The starting design is a nanobody modeled against a largely helical face of an anti-sigma factor antagonist from Nonomuraea.

Target sequence: MHAPFAITSEYFGDTAVISLIGELDTTRCPQLDEALGASLSGGRIHLVVDTAELTFCDSMGLRTFLDYVERARQAGGWLRMAGVRGVLRRLLDVTGVSAVVPIDPDVPTALRARLPGGDALGL

Starting nanobody: EVQLVESGGGLVQAGGSLRLSCAASGSVERDNIMGWYRQAPGKQRVVVASIFTNGITVYSNSVKGRFTISRDNAKNTVYLQMNSLKPEDTAVYYCWLLDTYVTLYWGQGTQVTVSS

Predicted complex (target, then binder):
């Protein structure tokens, strides 16, 4: 098996860190949908998508992220992206998605945003 | 190999409305993102709104609630309904299309001028 795309999941209370490795295109979107969906159904209403090792993302991958932004919001949580760079950064900026999906430099920063509004002092 | 043609710009009083259209032709893929940028005098182009082929929309905060983006997939055409226009909305509005290879195509732009 050749696996140019991989997903790993790590759980911290009601939060899931979903790490993407490789290239996310239309053929890989079902894997992403399954991982994010399983996290939500398992009670992980806060989704951190770690893209530090993601080397490509197309419009279908972006659509999948946006679907889960809404699903997480409806569950009372959120979706944030961490480690965004390269082509993915350009895609998010061009489409305006960066204005509706919070982007953090790394996973530790994204995990601190479990507080409302992303305020480090927001209790 | 994708051509974009905007129309619908013009001069309008503050508080008024305009509807922009942009038709894509050529090698238009079934899955794409279309949208609008604007460039005010002396400023850089900034995103206004985008729409995916499945109807998901994204708006900048400055236009959210006032502008509505929509598309007709059969015609490869995107629309921008602009309501409650303000002088700050004065800009050249550019249609764009992003294909699955992350290639970005631009239209020629259409001027929108909002007078107070």
């Amino acid at each position: 098996m050749h696996a140019p795309f991989a997903i790993t999941s790590e759980y911290f209370g009601d939060t899931a860190v979903i790490s993407l490795i490789g290239e996310l295109d239309t053929t890989r979107c079902p894997q992403l949908d399954e991982a994010l969906g399983a996290s939500l159904s398992g009670g992980r209403i806060h989704l951190v998508v770690d893209t530090a090792e993601l080397t490509f993302c197309d419009s279908m991958g972006l659509r999948t992220f946006l679907d889960y932004v809404e699903r997480a919001r409806q569950a009372g949580g959120w979706l944030r992206m961490a480690g965004v760079r390269g082509v993915l950064r350009r895609l998010l900026d061009v489409t305006g998605v960066s204005a509706v999906v919070p982007i953090d430099p790394d996973v530790p920063t994204a995990l601190r945003a479990r507080l409302p509004g992303g305020d480090a002092l927001g209790l | 190999e994708v051509q974009l043609v905007e129309s619908g710009g013009g001069l309008v009083q503050a508080g008024g409305s305009l509807r922009l259209s942009c038709a894509a032709s050529g090698s238009v893929e079934r899955d794409n993102i279309m949208g609008w940028y604007r460039q005010a005098p002396g400023k850089q182009r900034v995103v206004v709104a985008s729409i995916f082929t499945n109807g998901i929309t994204v708006y900048s905060n400055s236009v959210k609630g006032r502008f509505t983006i929509s598309r007709d997939n059969a015609k490869n055409t995107v629309y921008l309904q602009m309501n409650s226009l303000k002088p700050e909305d004065t800009a050249v509005y550019y249609c764009w299309l992003l294909d699955t290879y992350v290639t970005l195509y631009w239209g020629q732009g259409t001027q929108v001028t909002v007078s107070s």

Residues are numbered sequentially along each chain, not by an antibody scheme. In the binder's CDR2, F52 lies against target L62, R63 and L66, while V58 meets target G96, V97 and V100. Binder Y37 and S50 hydrogen-bond to the target backbone at V94 and T95, respectively. CDR1 covers target S59 and M60, and CDR3 reaches target F56, L91, V94 and T95.

All structures and binding effects here are computed, and none has been checked by experiment. Each trial modifies the parent sequence, the best design up to that point.

## Trial 1: S50T+V102N

S50T+V102N is predicted to be advantageous and becomes the parent sequence. In CDR2, threonine keeps serine's hydrogen bond to the backbone of target T95. In CDR3, asparagine trades valine's contact with target F56 for a hydrogen bond to the C57 backbone, and binder D31 gains one to target S59. An amide plausibly suits this loop's backbone, though neither replacement can take the credit alone.

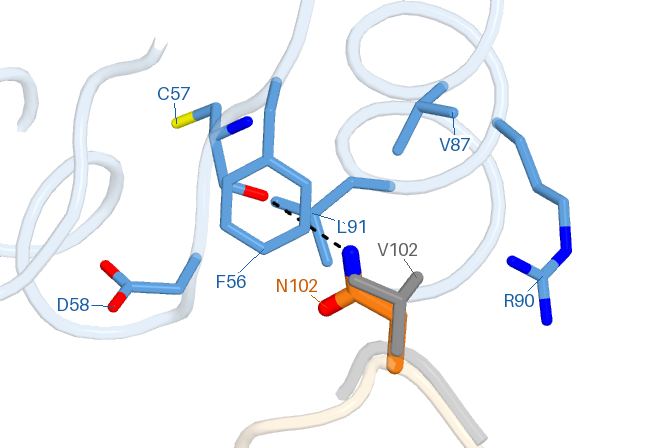
V102N beside target F56, C57 and L91, with the old side chain gray, the new one orange and target residues blue. Only one of the repeated predictions is pictured each time, with dashes for its possible hydrogen bonds; the discussion ignores those that don't recur across predictions.

## Trial 2: T53N

T53N is predicted to be tolerated, with no clear gain, so the parent sequence stays. Either side chain at this CDR2 position hydrogen-bonds to target R63, which suggests an even exchange, although binder D31 loses its bond to target S59.

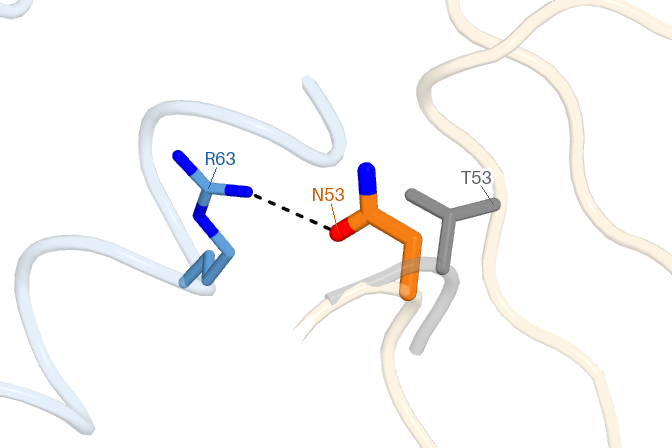
T53N beside target R63.

## Trial 3: T100L

The predicted effect of T100L is neutral, and it is not kept. In CDR3, threonine only grazes target F56, D58 and S59, whereas leucine rests against D58. Binder N102 gains contact with target L91, but binder D31 loses its bond to S59. A charged aspartate probably offers leucine little hydrophobic reward.

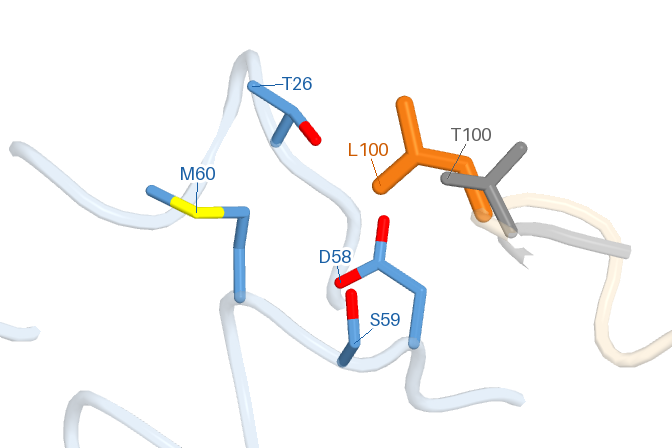
T100L near target D58, S59 and M60.

## Trial 4: D31L+I56Y

D31L+I56Y is predicted to be damaging and is dropped. In CDR1, aspartate's hydrogen bond to target S59 and salt bridge with R63 give way to a leucine contact with M60. In CDR2, tyrosine meets target L66 as isoleucine does. The lost polar interactions may explain the setback, but the larger ring could contribute.

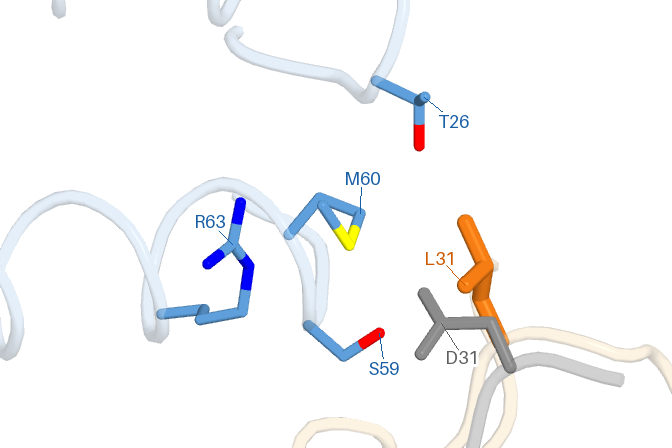
D31L near target S59, M60 and R63.

## Trial 5: F52H

Modeling marks F52H as severely damaging, so phenylalanine stays. Its ring lies against target L62, R63 and L66, whereas the histidine variant cannot be placed reliably. This helix patch, formed by leucines and an arginine with a long aliphatic stem, probably suits a nonpolar ring better than a smaller, polar one.

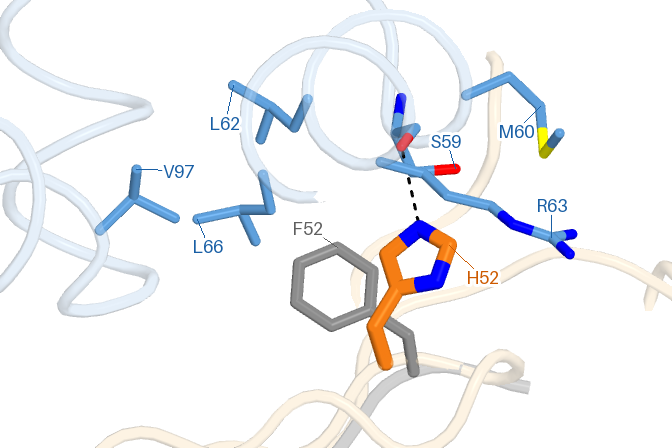
F52H among target L62, R63 and L66.

## Trial 6: I33H

I33H is predicted to be advantageous and is carried forward. Histidine keeps this CDR1 position's contact with target S59, adds a hydrogen bond to its backbone and reaches R63. Binder L98 and D99 also engage S59 as binder D31 releases it, and binder F52 gains target T95. A ring that both fills space and hydrogen-bonds seems to suit this polar spot.

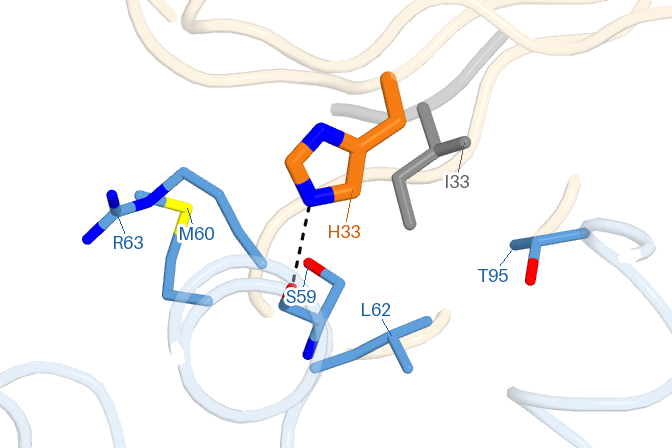
I33H beside target S59, M60 and R63.

## Trial 7: F52Q+N54D

Together, F52Q+N54D are predicted to be highly damaging and are discarded. In the parent sequence, F52 touches target L62, R63, L66, T95 and V97, and binder N54 hydrogen-bonds to target D67. The variant has no dependable placement. Glutamine removes the aromatic surface and aspartate may repel D67, so either could be responsible.

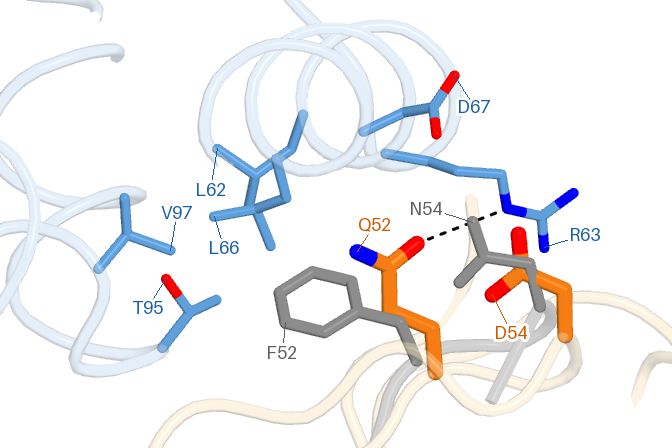
F52Q+N54D near target L62, R63, L66 and D67.

## Trial 8: T53N+L104D

T53N+L104D comes out as advantageous in the prediction and becomes the parent sequence. N53 keeps threonine's current contact with target M60 and adds a hydrogen bond to R63. In CDR3, D104 gives up leucine's contact with target V94 and only brushes R90. Binder W96 takes over from Y37 in resting against V94, and binder H33 now bonds to the side chain of target S59.

T53N alone was neutral in an earlier parent sequence, so the gain could reflect L104D, the pairing or the presence of H33.

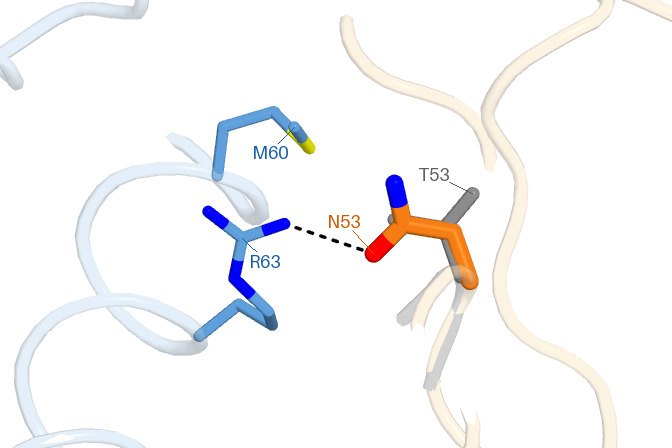
T53N beside target M60 and R63.

## Trial 9: F52W+D99G

F52W+D99G is predicted to be strongly damaging, leaving the parent sequence unchanged. Tryptophan touches the same target residues as phenylalanine, and glycine preserves the CDR3 backbone bond to target S59. However, binder N54, V58 and W96 lose contacts with target D67, V97 and V94, respectively. The bulkier ring may displace its neighbors, or glycine may loosen the loop.

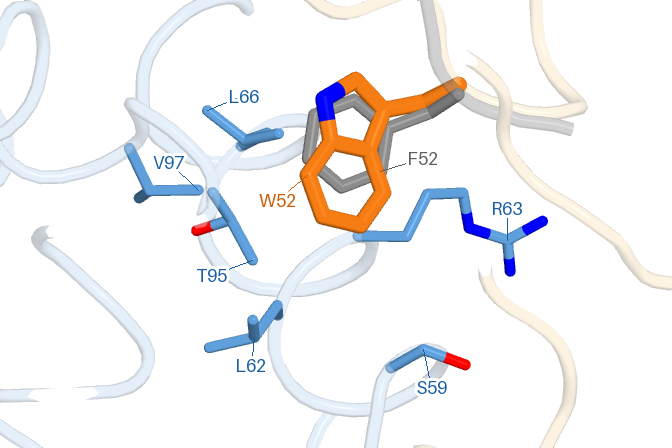
F52W among target L62, R63, L66, T95 and V97.

## Trial 10: N102Q+D104L

The prediction for N102Q+D104L is severely damaging, and the pair is rejected. Binder N102 hydrogen-bonds to the target backbone at C57 and S59; Q102 instead touches target V87 and bonds through its own backbone to R90. L104 regains target V94, but the nanobody shifts and its H33 loses target S59 and R63. Glutamine may be too long to preserve the loop's hydrogen bonds, though its effect is not isolated.

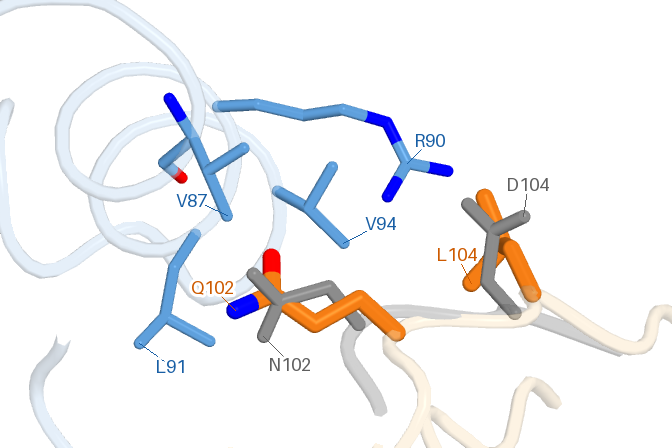
N102Q+D104L near target V87, R90 and V94, with the parent binder overlaid on the variant's pose.

## Trial 11: F52I+V58W

F52I+V58W is predicted to be very damaging and is set aside. In the parent sequence these CDR2 residues cover adjoining hydrophobic patches, with V58 against target L66, G96, V97 and V100. No convincing arrangement emerges for the variant. Isoleucine may fail to replace the flat ring, while tryptophan may crowd valine's site.

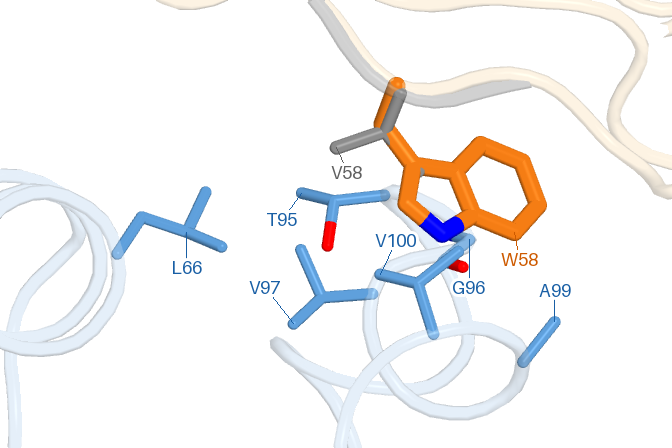
V58W near target L66, G96, V97 and V100, with the variant overlaid on the parent's pose.

## Trial 12: F52G+D99E

A severely damaging effect is predicted for F52G+D99E, so neither is kept. Glycine makes no consistent target contact, while E99 retains the backbone bond to target S59. Other contacts reshuffle, including a new salt bridge from binder D31 to target R63. Leaving phenylalanine's hydrophobic patch uncovered is the likelier cause, though the replacements are not separated.

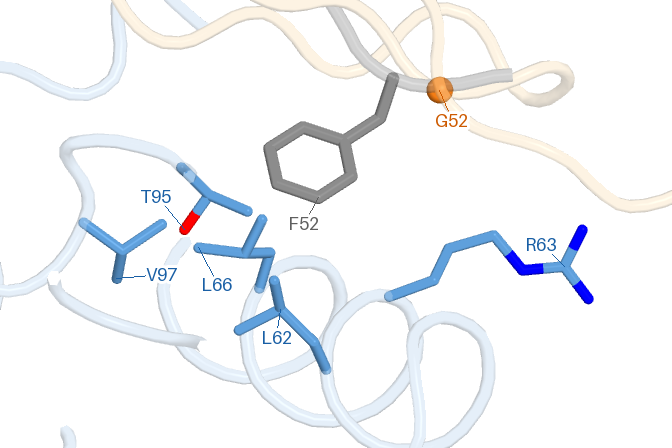
F52G among target L62, R63, L66, T95 and V97.

## Trial 13: V58H+W96D

V58H+W96D is predicted to be highly damaging and goes no further. In the parent sequence, V58 and W96 cover the target surface around V94 to V100. The variant sits differently, with H58 against target V107 and P108 and D96 forming a salt bridge with target R112. Polar side chains apparently suit the original, mostly nonpolar site poorly.

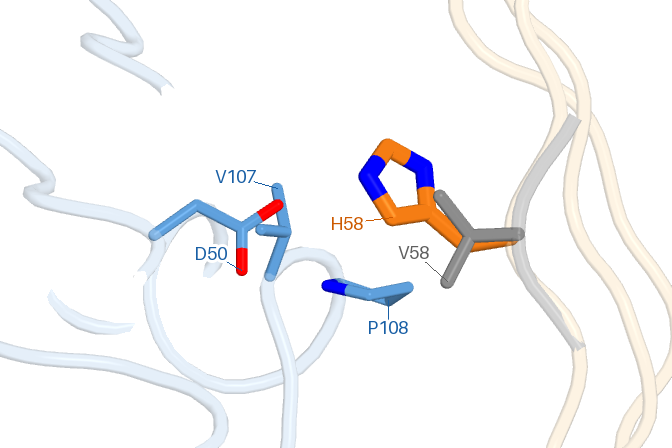
V58H near target D50, V107 and P108, with the parent binder overlaid on the variant's pose.

## Trial 14: N54R+D104P

Modeling finds N54R+D104P strongly damaging, and the parent sequence stands. Binder N54 touches target R63 and bonds to D67, while binder D104 is peripheral. With the variant's position uncertain, contacts cannot explain the result. Arginine might repel R63, and proline might distort CDR3.

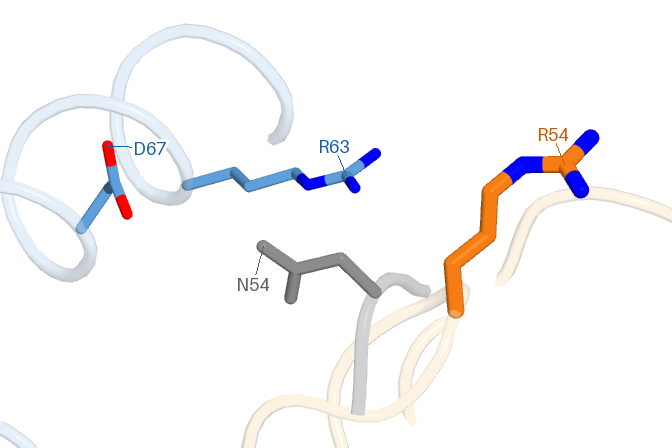
N54R beside target R63 and D67.

## Trial 15: Y59F+N102H

Y59F+N102H is predicted to be severely damaging and is not adopted. In CDR2, Y59 only skims target V100, whereas binder N102 bonds to the target loop and touches D58 and L91. The variant yields no trustworthy complex. Losing asparagine's hydrogen-bond geometry is a plausible cause, but Y59F cannot be excluded.

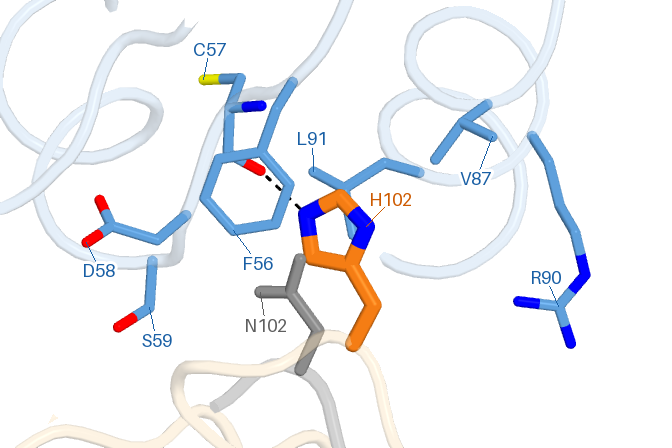
N102H near target C57, D58, S59 and L91.

## Trial 16: H33I+T100L

H33I+T100L is predicted to be damaging, so both parent residues remain. Isoleucine touches target S59 but lacks histidine's hydrogen bond and its R63 contact. L100 meets target D58 instead of M60, and binder F52 loses target T95 and V97. Since T100L alone was neutral and I33H helped, the reversion probably accounts for the decline.

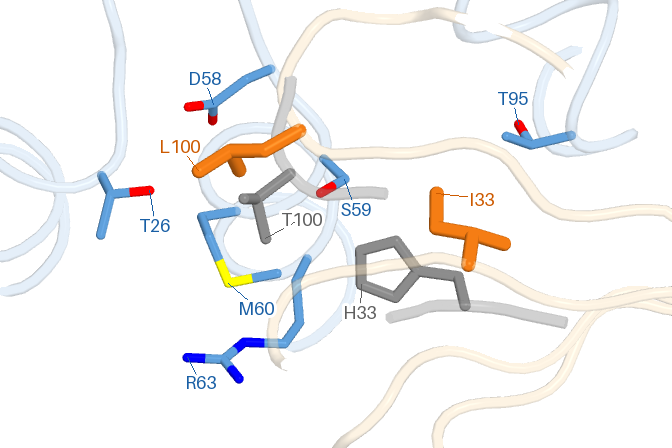
H33I+T100L near target D58, S59, M60 and R63.

## Trial 17: N53D+W96V

For N53D+W96V the predicted effect is very damaging, and the pair is dropped. In the parent sequence, N53 engages target M60 and R63, and W96 covers target V94 and T95. The variant cannot be positioned with confidence. Aspartate could in principle pair with R63, so the loss of tryptophan's broad surface is the more tempting, but unproven, explanation.

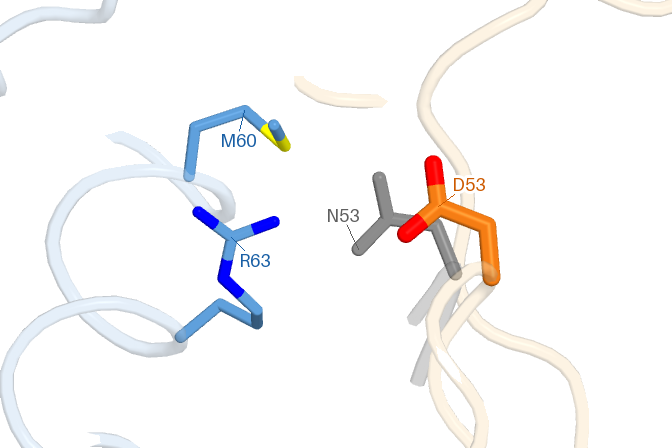
N53D beside target M60 and R63, with the variant overlaid on the parent's pose.

## The resulting design

The best design comes from trial 8 and carries I33H+S50T+T53N+V102N+L104D. It is predicted to be far better than the start, with a confidently modeled interface.

Final nanobody: EVQLVESGGGLVQAGGSLRLSCAASGSVERDNHMGWYRQAPGKQRVVVATIFNNGITVYSNSVKGRFTISRDNAKNTVYLQMNSLKPEDTAVYYCWLLDTYNTDYWGQGTQVTVSS

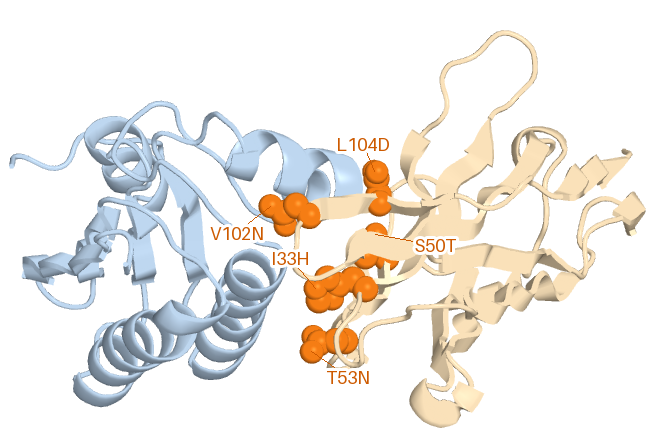
The final complex, with the target pale blue, the binder pale orange and side chains that differ from the start as orange spheres.

The predictions favor a hydrophobic center: binder F52 against target L62, R63 and L66, compact V58 near target V97, and broad W96 over target V94 and T95. Every variant that alters these positions fares much worse, although only F52H isolates one of them.

Around that center, they favor side chains that hydrogen-bond: binder H33 to target S59, Y37 and T50 to the target backbone at V94 and T95, N53 and N54 to target R63 and D67, and N102 to the target backbone at C57 and S59. H33 has the most direct support, while position 104 appears not to need a hydrophobic residue. The models argue against shrinking, enlarging or adding polarity to the central side chains and, more tentatively, against leucine at binder position 31, a charge at 54 or anything bulkier than asparagine at 102.